# Fitting a minibinder to a MIP18 family-like domain

How does a binder grip a surface where greasy side chains, negative charges and exposed backbone lie side by side, much of it in loops? Covering nonpolar groups is usually favorable, but any polar group cut off from water needs a new partner. That is the problem posed by this site on a MIP18 family-like domain-containing protein from Alphaproteobacteria.

The target's sequence: MTEQAPPLEGTPLIAPSSTEHPLYDSVVEACRSVYDPEIPVNIYDLGLVYTIRIDDEGAVDVTMTLTAPGCPVAGEMPGWVAAAIEPLPGVKQVDVDLTWEPQWGMEMMSDEARLELGFM

The starting design, a helical minibinder of 93 residues: SAYLVRMVKERADRMTPTEATRWLEREVERSRREGRADMLWALFLGALRLFEILKLELKKDPGNRERARNIERLRVLTRYAYEASQAAAAANQ

Co-folded model of the target and the binder:
């Protein structure tokens, strides 16, 4: 049985993230400014952001996914996320990586979003 | 697939919200019976999309009872379509 760090706000499976870093909340809010091109929900609450790592130098590494691979604008979304994070005070460098593992599902949405849909 | 997701979105966008909600319900049930996991996934995303759109629209016009009814139907359908897509995918494996 694998022990994992507690999930972040209903974000499943993906750990670790730098939740204690002073910039963490600001980076999350930056992610909340980026919207899925099809579903009018920000990518953080939709569960598309899997990890946020921030080092002591202010380098930010985000891993994220998409609801449907192969969408023509899908390749642009990591750039939109980076552009939202880069201007934050204290951020020195941003790398955003796209991953397809694990595959995104409803269980990755925030606790608030899942409650709205009656999913427990 | 991205093609099915786009097709569902475009089809629903050409309908009224009530028509789209009904159409999505019929397509989910048909796709469930036929075991079409990829179509169910696309329909799940389409239902979720419409659900979120109508919630935003209801905030602008809170007394719209037809919109409120469609929102509730889509809430149920979204969960149902998701579970059906997962069940169909498991059966095909």
């Amino acid at each position: 049985m694998t022990e994992q760090a507690p999930p972040l706000e209903g974000t499943p499976l993906i750990a670790p993230s730098s939740t204690e870093h002073p910039l963490y909340d600001s980076v999350v809010e930056a992610c909340r400014s980026v919207y899925d091109p099809e579903i009018p929900v920000n990518i953080y609450d939709l569960g598309l952001v899997y990890t946020i790592r921030i080092d002591d130098e202010g380098a930010v590494d985000v891993t994220m996914t998409l609801t449907a691979p192969g969408c023509p604008v899908a390749g642009e979304m990591p750039g939109w996320v980076a552009a939202a994070i880069e201007p934050l005070p204290g951020v020195k460098q941003v790398d955003v990586d796209l991953t397809w593992e694990p595959q995104w599902g409803m269980e990755m949405m925030s606790d608030e979003a899942r409650l709205e849909l009656g999913f427990m | 697939s991205a093609y099915l997701v786009r097709m569902v979105k475009e089809r629903a966008d050409r309908m009224t919200p009530t028509e789209a909600t009904r159409w999505l319900e019929r397509e989910v049930e048909r796709s469930r019976r036929e075991g079409r996991a990829d179509m169910l996934w696309a329909l799940f995303l389409g239902a979720l999309r419409l659900f979120e759109i109508l919630k935003l629209e209801l905030k602008k016009d809170p007394g719209n009872r037809e919109r409120a009814r469609n929102i509730e139907r889509l809430r149920v359908l979204t969960r149902y379509a998701y579970e059906a897509s997962q069940a169909a995918a498991a059966a095909n494996q």

All structures and binding outcomes here are computed, not measured. In each round, a script mutates the best design so far, called the incumbent, and the variant is compared with it.

## Round 1: F51N

Phe51, on the binder's third helix, rests against the target's Leu117. Would the binder bind better or worse after F51N?

Far worse, according to the prediction, so the starting design stays. The variant has no reliable placement on the target. Asparagine is small and polar, and probably cannot replace a ring lying against leucine.

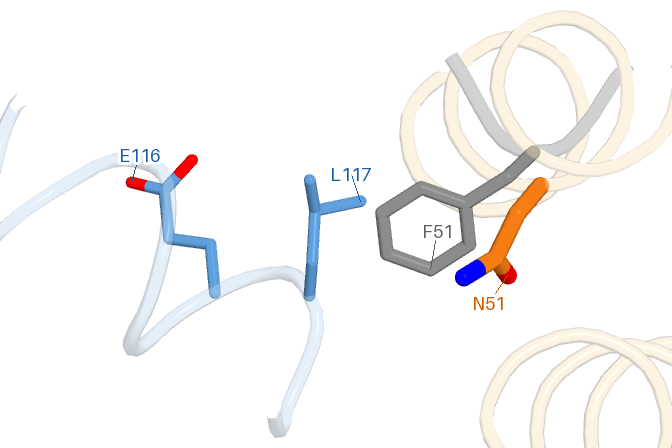
F51N near the target's Glu116 and Leu117, with the old side chain gray, the new one orange and target residues blue. In every panel, a dashed line is a polar contact in that particular model; the text follows the consensus of the predictions, so the two can differ.

## Round 2: E52D

Next door, the binder's Glu52 lies along the target's Ile39, Pro40 and Val41. What's the likely effect of E52D?

Likely a large loss in binding, with no convincing complex modelled. Aspartate keeps the charge but has one methylene fewer, which may leave too little hydrocarbon between backbone and carboxylate to suit this nonpolar loop.

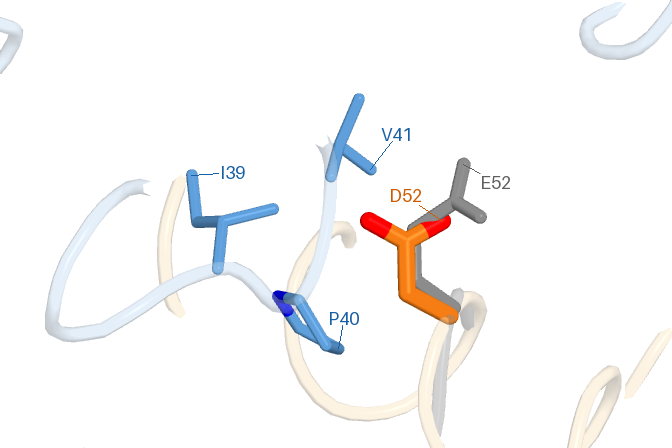
E52D, laid onto the earlier design's pose, beside the target's Ile39, Pro40 and Val41.

## Round 3: R49K

Arg49, also on helix 3, touches the target's Glu38 and hydrogen-bonds to its backbone. Does R49K render the binder less effective at binding the target?

Yes, it is predicted to be far less effective, and how it would dock is unclear. Since lysine is also positive, charge alone seems insufficient. Arginine's reach and its flat array of hydrogen-bond donors may be what counts.

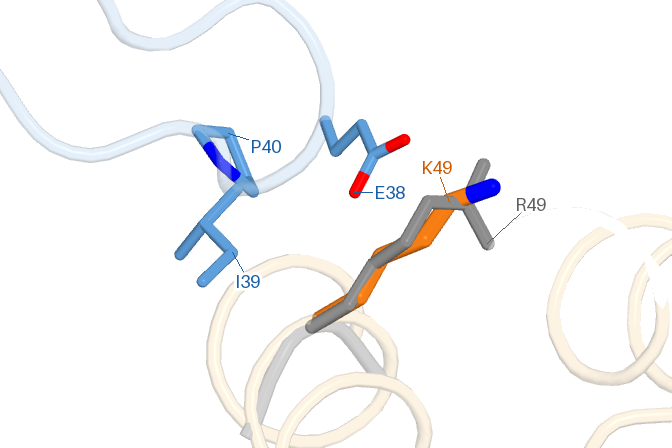
R49K, superimposed on the earlier design's pose, with the target's Glu38, Ile39 and Pro40.

## Round 4: K55R

Lys55, farther along helix 3, leans on the target's Glu116 and forms a salt bridge with it. True or false: K55R strengthens binding to the target?

False; predicted binding is essentially unchanged, and the incumbent stays. Arg55 keeps the bridge and also reaches the target's Leu117. Elsewhere on the binder, Thr78 trades target Leu117 for Phe119, Arg75 leaves target Glu116, and Tyr82 leaves target Phe119. Either positive side chain appears adequate here.

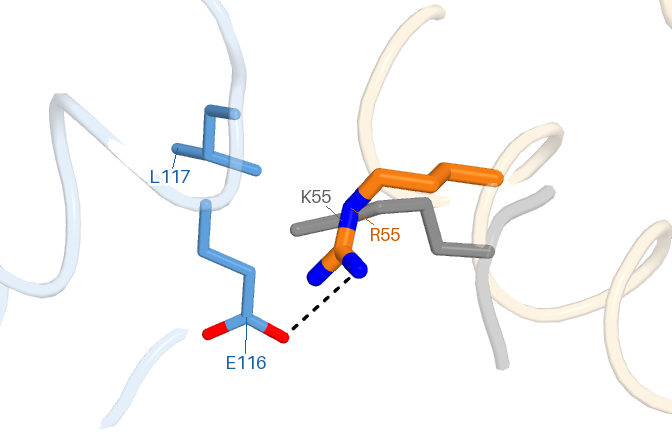
K55R alongside the target's Glu116 and Leu117.

## Round 5: F44Y

Phe44, on helix 3, nestles against the target's Trp104 and Met106. Would the binder bind better or worse after F44Y?

Much worse, apparently: the computation yields no trustworthy bound arrangement. Tyrosine adds only a hydroxyl, but among these nonpolar neighbors that group may lack room or a hydrogen-bond partner.

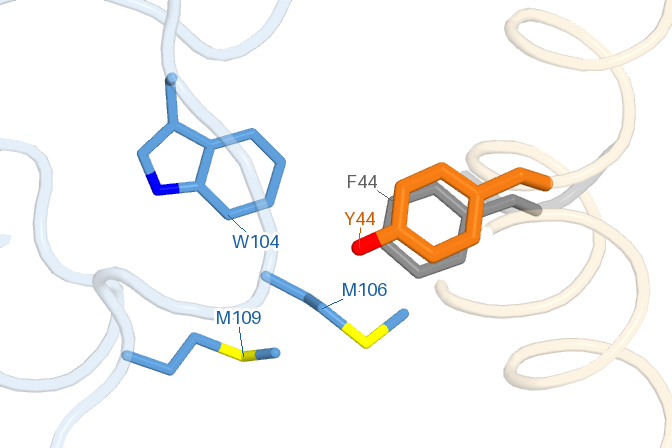
F44Y with the target's Trp104, Met106 and Met109.

## Round 6: R75T

On the binder's fourth helix, Arg75 lies against the target's Glu116 and Leu117. What's the likely effect of R75T?

A loss in binding is predicted, so arginine stays. Thr75 still meets Leu117 but no longer Glu116, and the binder's Tyr82 parts from target Phe119. Threonine is probably too short to span the same surface.

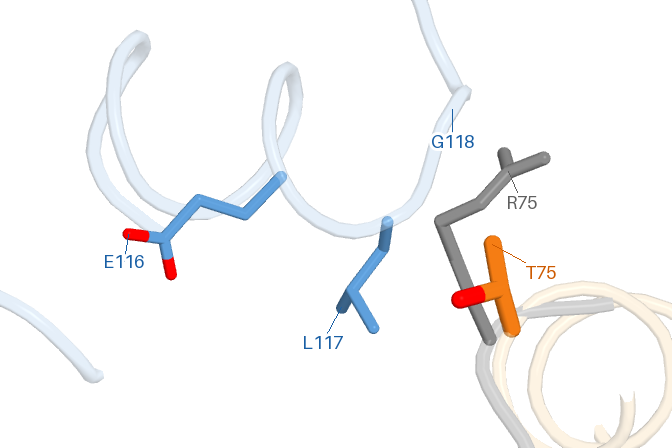
R75T near the target's Glu116, Leu117 and Gly118.

## Round 7: E83A

Glu83, on helix 4, only grazes the target's Phe119. Does E83A render the binder less effective?

No, it is predicted to be more effective, and the variant becomes the incumbent. Ala83 makes no lasting target contact, but other binder residues adjust. Trp41 and Arg79 gain hydrogen bonds to the backbone of target Thr67 and Leu117, respectively, and Thr78 meets target Met106. Tyr82 loses target Phe119, while Lys55 sits less snugly against target Glu116 but keeps its salt bridge. Removing a negative charge near an acidic site may help, though the benefit looks indirect.

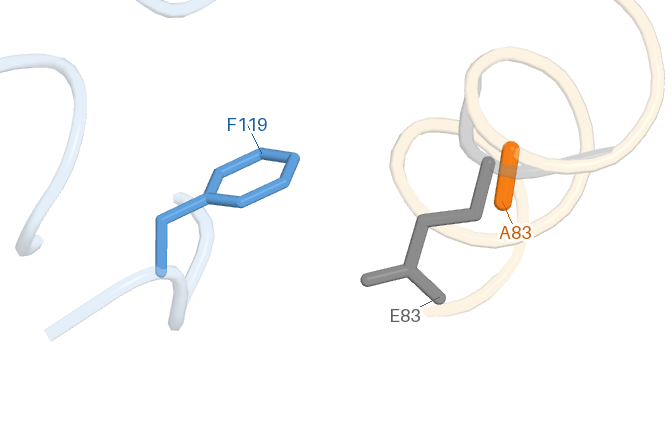
E83A beside the target's Phe119.

## Round 8: K55E

In the new incumbent, Lys55 still pairs with the target's Glu116. True or false: K55E strengthens binding?

False; modelled binding gets far weaker, and no dependable complex emerges. The mutation presumably turns attraction into repulsion, which fits arginine's ability to stand in for lysine earlier.

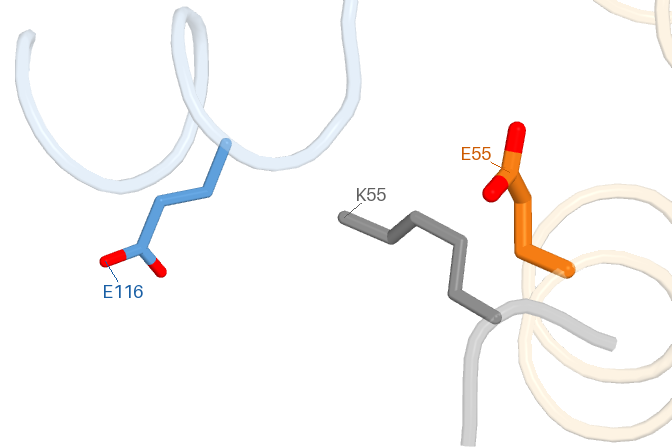
K55E and the target's Glu116.

## Round 9: R49H and R79N

The binder's Arg49 hydrogen-bonds to the backbone of target Glu38. Its Arg79 does likewise with target Leu117 while touching Gly118 and Phe119. Would the binder bind better or worse after R49H and R79N together?

Far worse, the prediction says, with no settled position on the target. Both replacements are shorter and could forfeit those backbone bonds, but their effects cannot be separated.

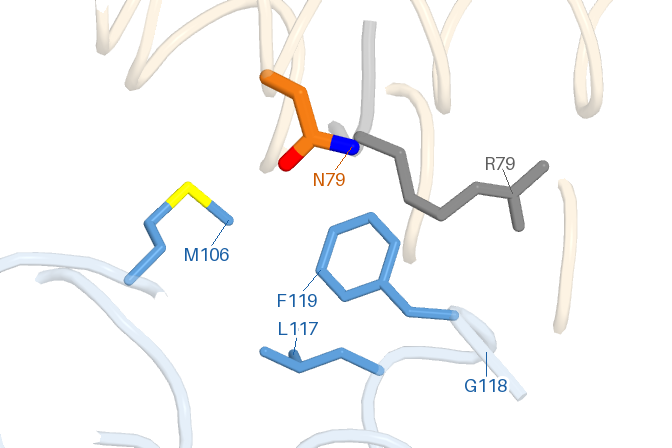
R79N amid the target's Met106, Leu117, Gly118 and Phe119.

## Round 10: W41Y and N92Q

Trp41, on helix 3, contacts the target's Trp104 and hydrogen-bonds to its Thr67 backbone. Asn92, near the end of helix 4, has no persistent target contact. What's the likely effect of W41Y with N92Q?

A gain in binding is predicted, and both mutations join E83A in the incumbent. Tyr41 keeps the backbone bond but gives up Trp104, and Gln92 stays uninvolved. The smaller ring may fit more comfortably, yet the contacts do not explain the gain, and neither mutation can claim it alone.

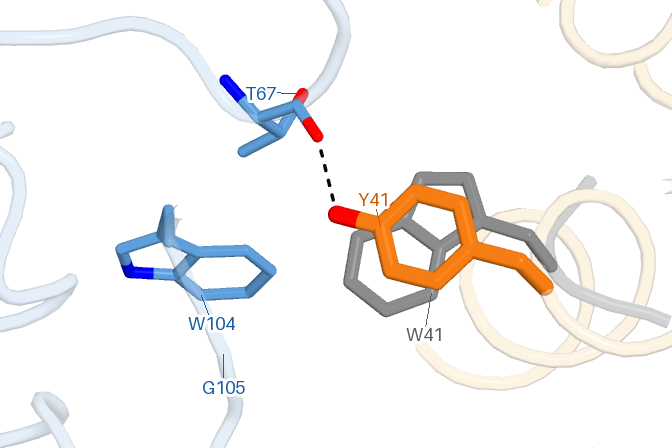
W41Y with the target's Thr67, Trp104 and Gly105.

## Round 11: E52F

The binder's Glu52 still lies on the target's Ile39, Pro40 and Val41, with target Glu116 close by. Does E52F render the binder less effective?

No, more effective in the prediction, so Phe52 is carried forward. Its ring covers Pro40 and Val41. The binder's Phe51 now touches Glu116, and its Arg75 hydrogen-bonds to that residue's backbone, although its Leu48 loses target Met109 and its Arg79 loosens against target Leu117. Phenylalanine plausibly suits the greasy loop while removing repulsion between the glutamates.

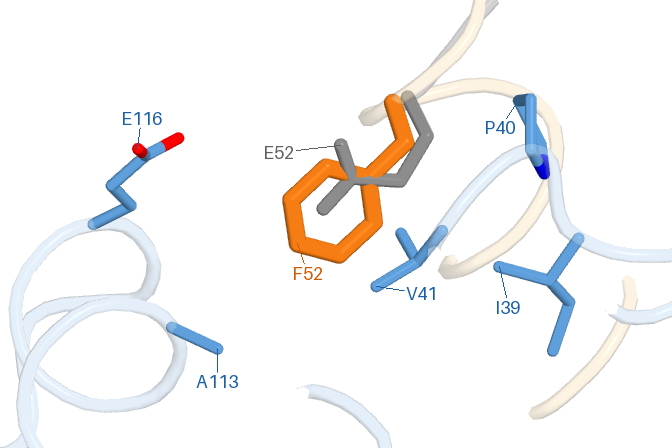
E52F among the target's Ile39, Pro40, Val41, Ala113 and Glu116.

## Round 12: F52A and R75M

The binder's Phe52 covers target Pro40 and Val41, while its Arg75 touches target Leu117 and bonds to the Glu116 backbone. True or false: F52A with R75M strengthens binding?

False; computed binding gets weaker, and the pair is dropped. Ala52 reaches only Pro40, and Met75 moves to the target's Gly118 and Phe119. The binder's Thr78 gains Phe119, but its Leu48 loses Leu117, its Phe51 loses Glu116, and its Lys55 salt bridge breaks. Reduced nonpolar coverage and the missing hydrogen-bond donor could each contribute.

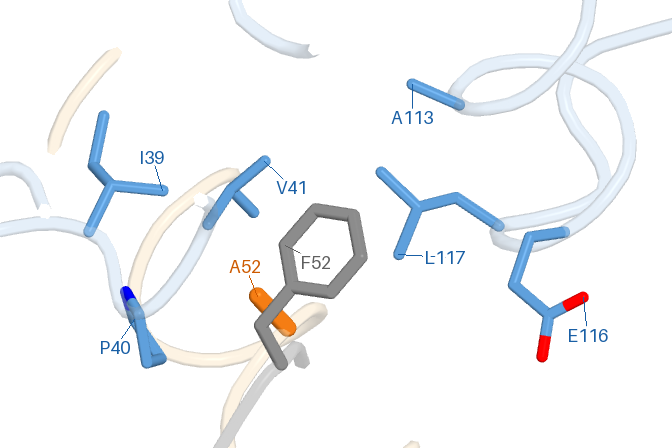
F52A with the target's Ile39, Pro40, Val41, Ala113, Glu116 and Leu117.

## Round 13: L45V

Leu45, on helix 3, sits against the target's Thr67 and Trp104. Would the binder bind better or worse after L45V?

Worse, as modelled, so leucine remains. Val45 loses those partners and merely brushes target Ile39, though the binder's Val5 picks up target Ala68. Valine is also nonpolar, so the likely trouble is its shorter reach or its branching next to the backbone.

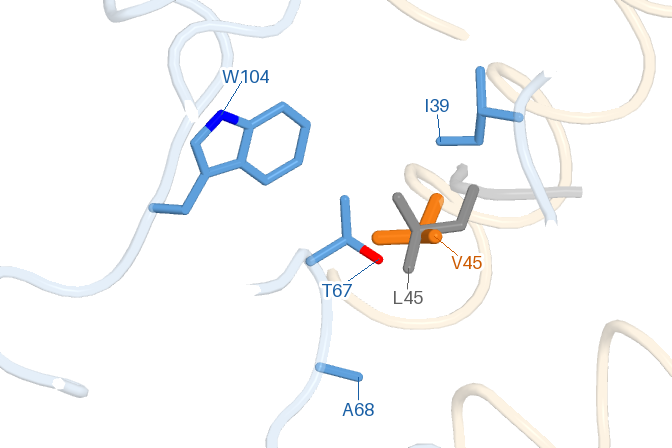
L45V near the target's Ile39, Thr67, Ala68 and Trp104.

## Round 14: L45F and Y82N

The binder's Leu45 touches target Thr67 and Trp104. Tyr82, on helix 4, lies over the target's Gly105 and Met106, hydrogen-bonding to the Met106 backbone and to Glu107. What's the likely effect of L45F with Y82N?

Likely a large loss in predicted binding. Phe45 keeps Thr67 but exchanges Trp104 for target Glu38 and Ile39. Asn82 only touches Met106, without tyrosine's hydrogen bonds. Losing those bonds could be costly, but so could accommodating the bulkier Phe45.

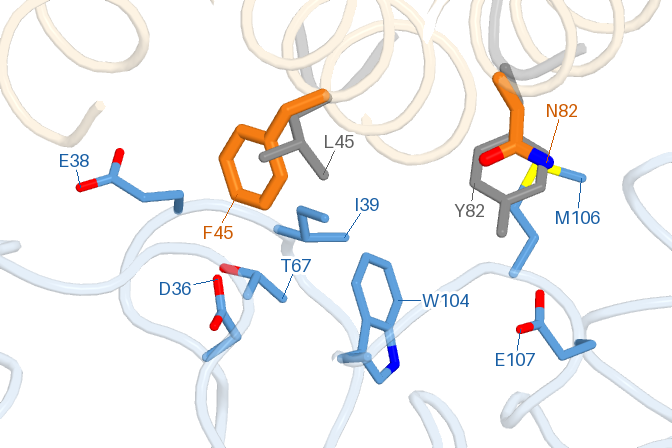
L45F and Y82N with the target's Asp36, Glu38, Ile39, Thr67, Trp104, Met106 and Glu107.

## Round 15: A2V

Ala2, on the binder's first helix, touches the target's Gly70. Does A2V render the binder less effective?

No; it is expected to be about equally effective, and the incumbent keeps alanine. Val2 meets the same glycine, so its extra carbons seem to find nothing useful to cover.

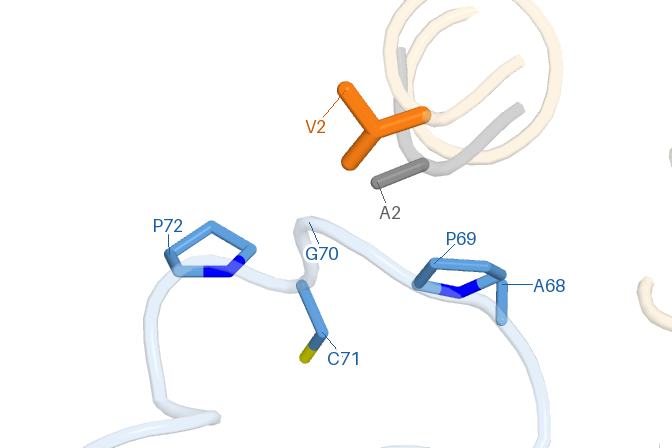
A2V beside the target's loop from Ala68 to Pro72.

## Round 16: R49P

The binder's Arg49 now lies along target Glu38 and Ile39, still bonded to the Glu38 backbone. True or false: R49P strengthens binding?

False; predicted binding gets much weaker. Pro49 touches Glu38 without the hydrogen bond, and the binder shifts. Its Ala2 slides from target Gly70 to Pro69, which its Val5 also meets. Its Tyr41 trades the bond to target Thr67 for contact with Gln103, and its Leu48 leaves target Leu117. Proline cannot donate a hydrogen bond and probably distorts helix 3 too.

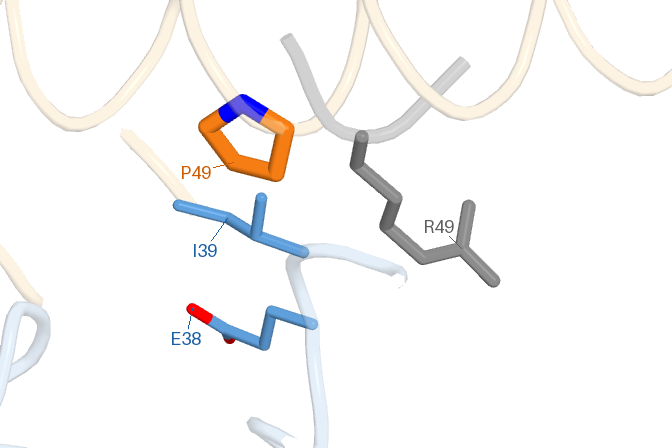
R49P next to the target's Glu38 and Ile39.

## Round 17: L45M and F52K

On helix 3, Leu45 meets the target's Thr67 and Trp104, and Phe52 meets its Pro40 and Val41. Would the binder bind better or worse after L45M and F52K?

Far worse, the computation suggests, and it cannot place the variant with confidence. Lysine's charge may be unwelcome against the nonpolar loop, even with target Glu116 nearby, but methionine could share the blame.

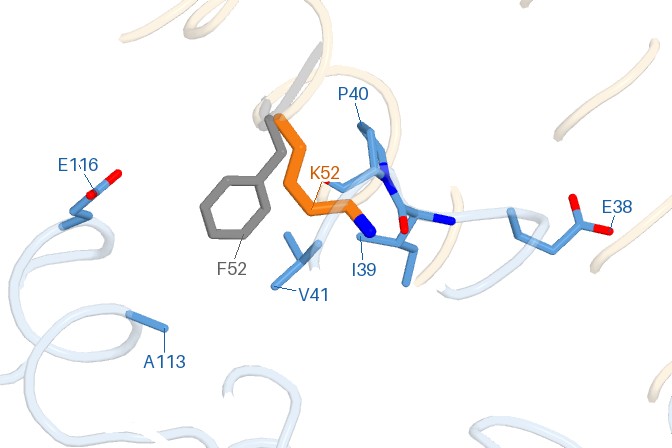
F52K, overlaid on the earlier design's pose, with the target's Glu38 to Val41, Ala113 and Glu116.

## Round 18: F51R

The binder's Phe51 now touches both Glu116 and Leu117 of the target. What's the likely effect of F51R?

A steep loss in binding is predicted, with no credible docking. Arginine could in principle pair with Glu116, but this result and that of F51N suggest that covering Leu117 with a nonpolar group matters more.

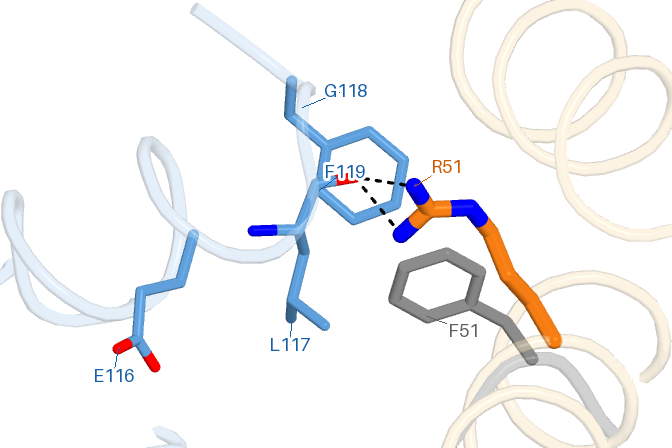
F51R facing the target's Glu116, Leu117, Gly118 and Phe119.

## Round 19: Y41W and Y82K

The binder's Tyr41 hydrogen-bonds to the backbone of target Thr67. Its Tyr82 covers target Gly105 and Met106, bonding to the Met106 backbone and Glu107. Do Y41W and Y82K render the binder less effective?

Yes, far less effective by prediction, and the bound arrangement becomes uncertain. Earlier incumbents tolerate Trp41, so suspicion falls on Lys82, which lacks tyrosine's ring and hydroxyl. The paired mutations leave that unproven.

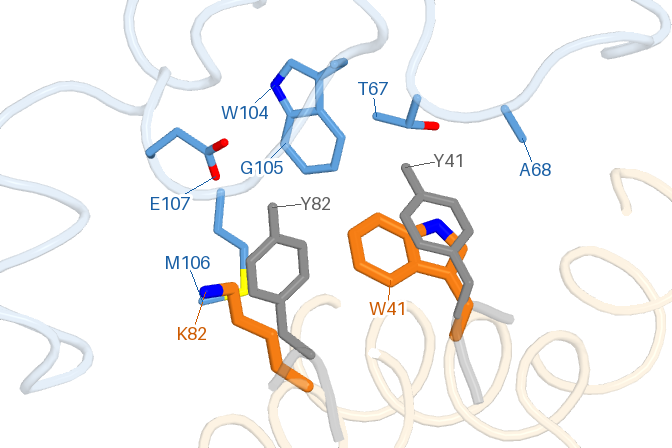
Y82K and Y41W with the target's Thr67, Ala68 and Trp104 to Glu107.

## What this target asks of a binder

The best design overall is the incumbent from round 11, carrying W41Y, E52F, E83A and N92Q. It is predicted to bind far better than the start, and its interface is modelled with confidence.

Its sequence: SAYLVRMVKERADRMTPTEATRWLEREVERSRREGRADMLYALFLGALRLFFILKLELKKDPGNRERARNIERLRVLTRYAYAASQAAAAAQQ

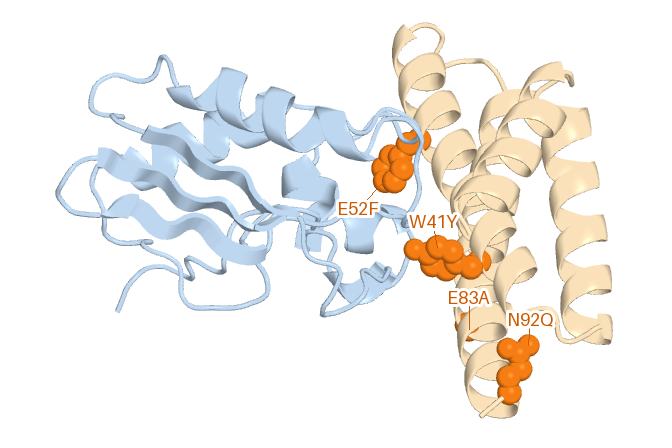
The final complex, with the target pale blue, the binder pale orange and side chains that differ from the start as orange spheres.

The predictions favor a nonpolar center on binder helix 3: Phe44 against the target's Trp104 and Met106, Leu45 against its Thr67 and Trp104, Phe51 against its Leu117, and Phe52 over its Pro40 and Val41. The binder's Leu48, Ile53 and Leu56 extend this surface, though no round tests them.

Around that center, they favor long side chains that reach the target's backbone and acids. The binder's Arg49, Arg75 and Arg79 hydrogen-bond to the backbone of target Glu38, Glu116 and Leu117, respectively, and binder position 55 takes lysine or arginine to pair with Glu116. Aromatic hydrogen-bond donors complete the interface, with the binder's Tyr41 at target Thr67 and its Tyr82 at target Met106 and Glu107. The evidence for positions 41, 79 and 82 is less direct, because they change only in paired mutations. At the binder's rim, alanine is preferred to glutamate at 83, while valine at 2 adds nothing evident.

The predictions disfavor polar replacements for the binder's Phe44 and Phe51, negative charge at 52 or 55, shorter side chains at 45, 49 and 75, and proline at 49 within the helix. Even a swap that looks conservative deserves caution, since this site appears to care about reach and shape as well as charge.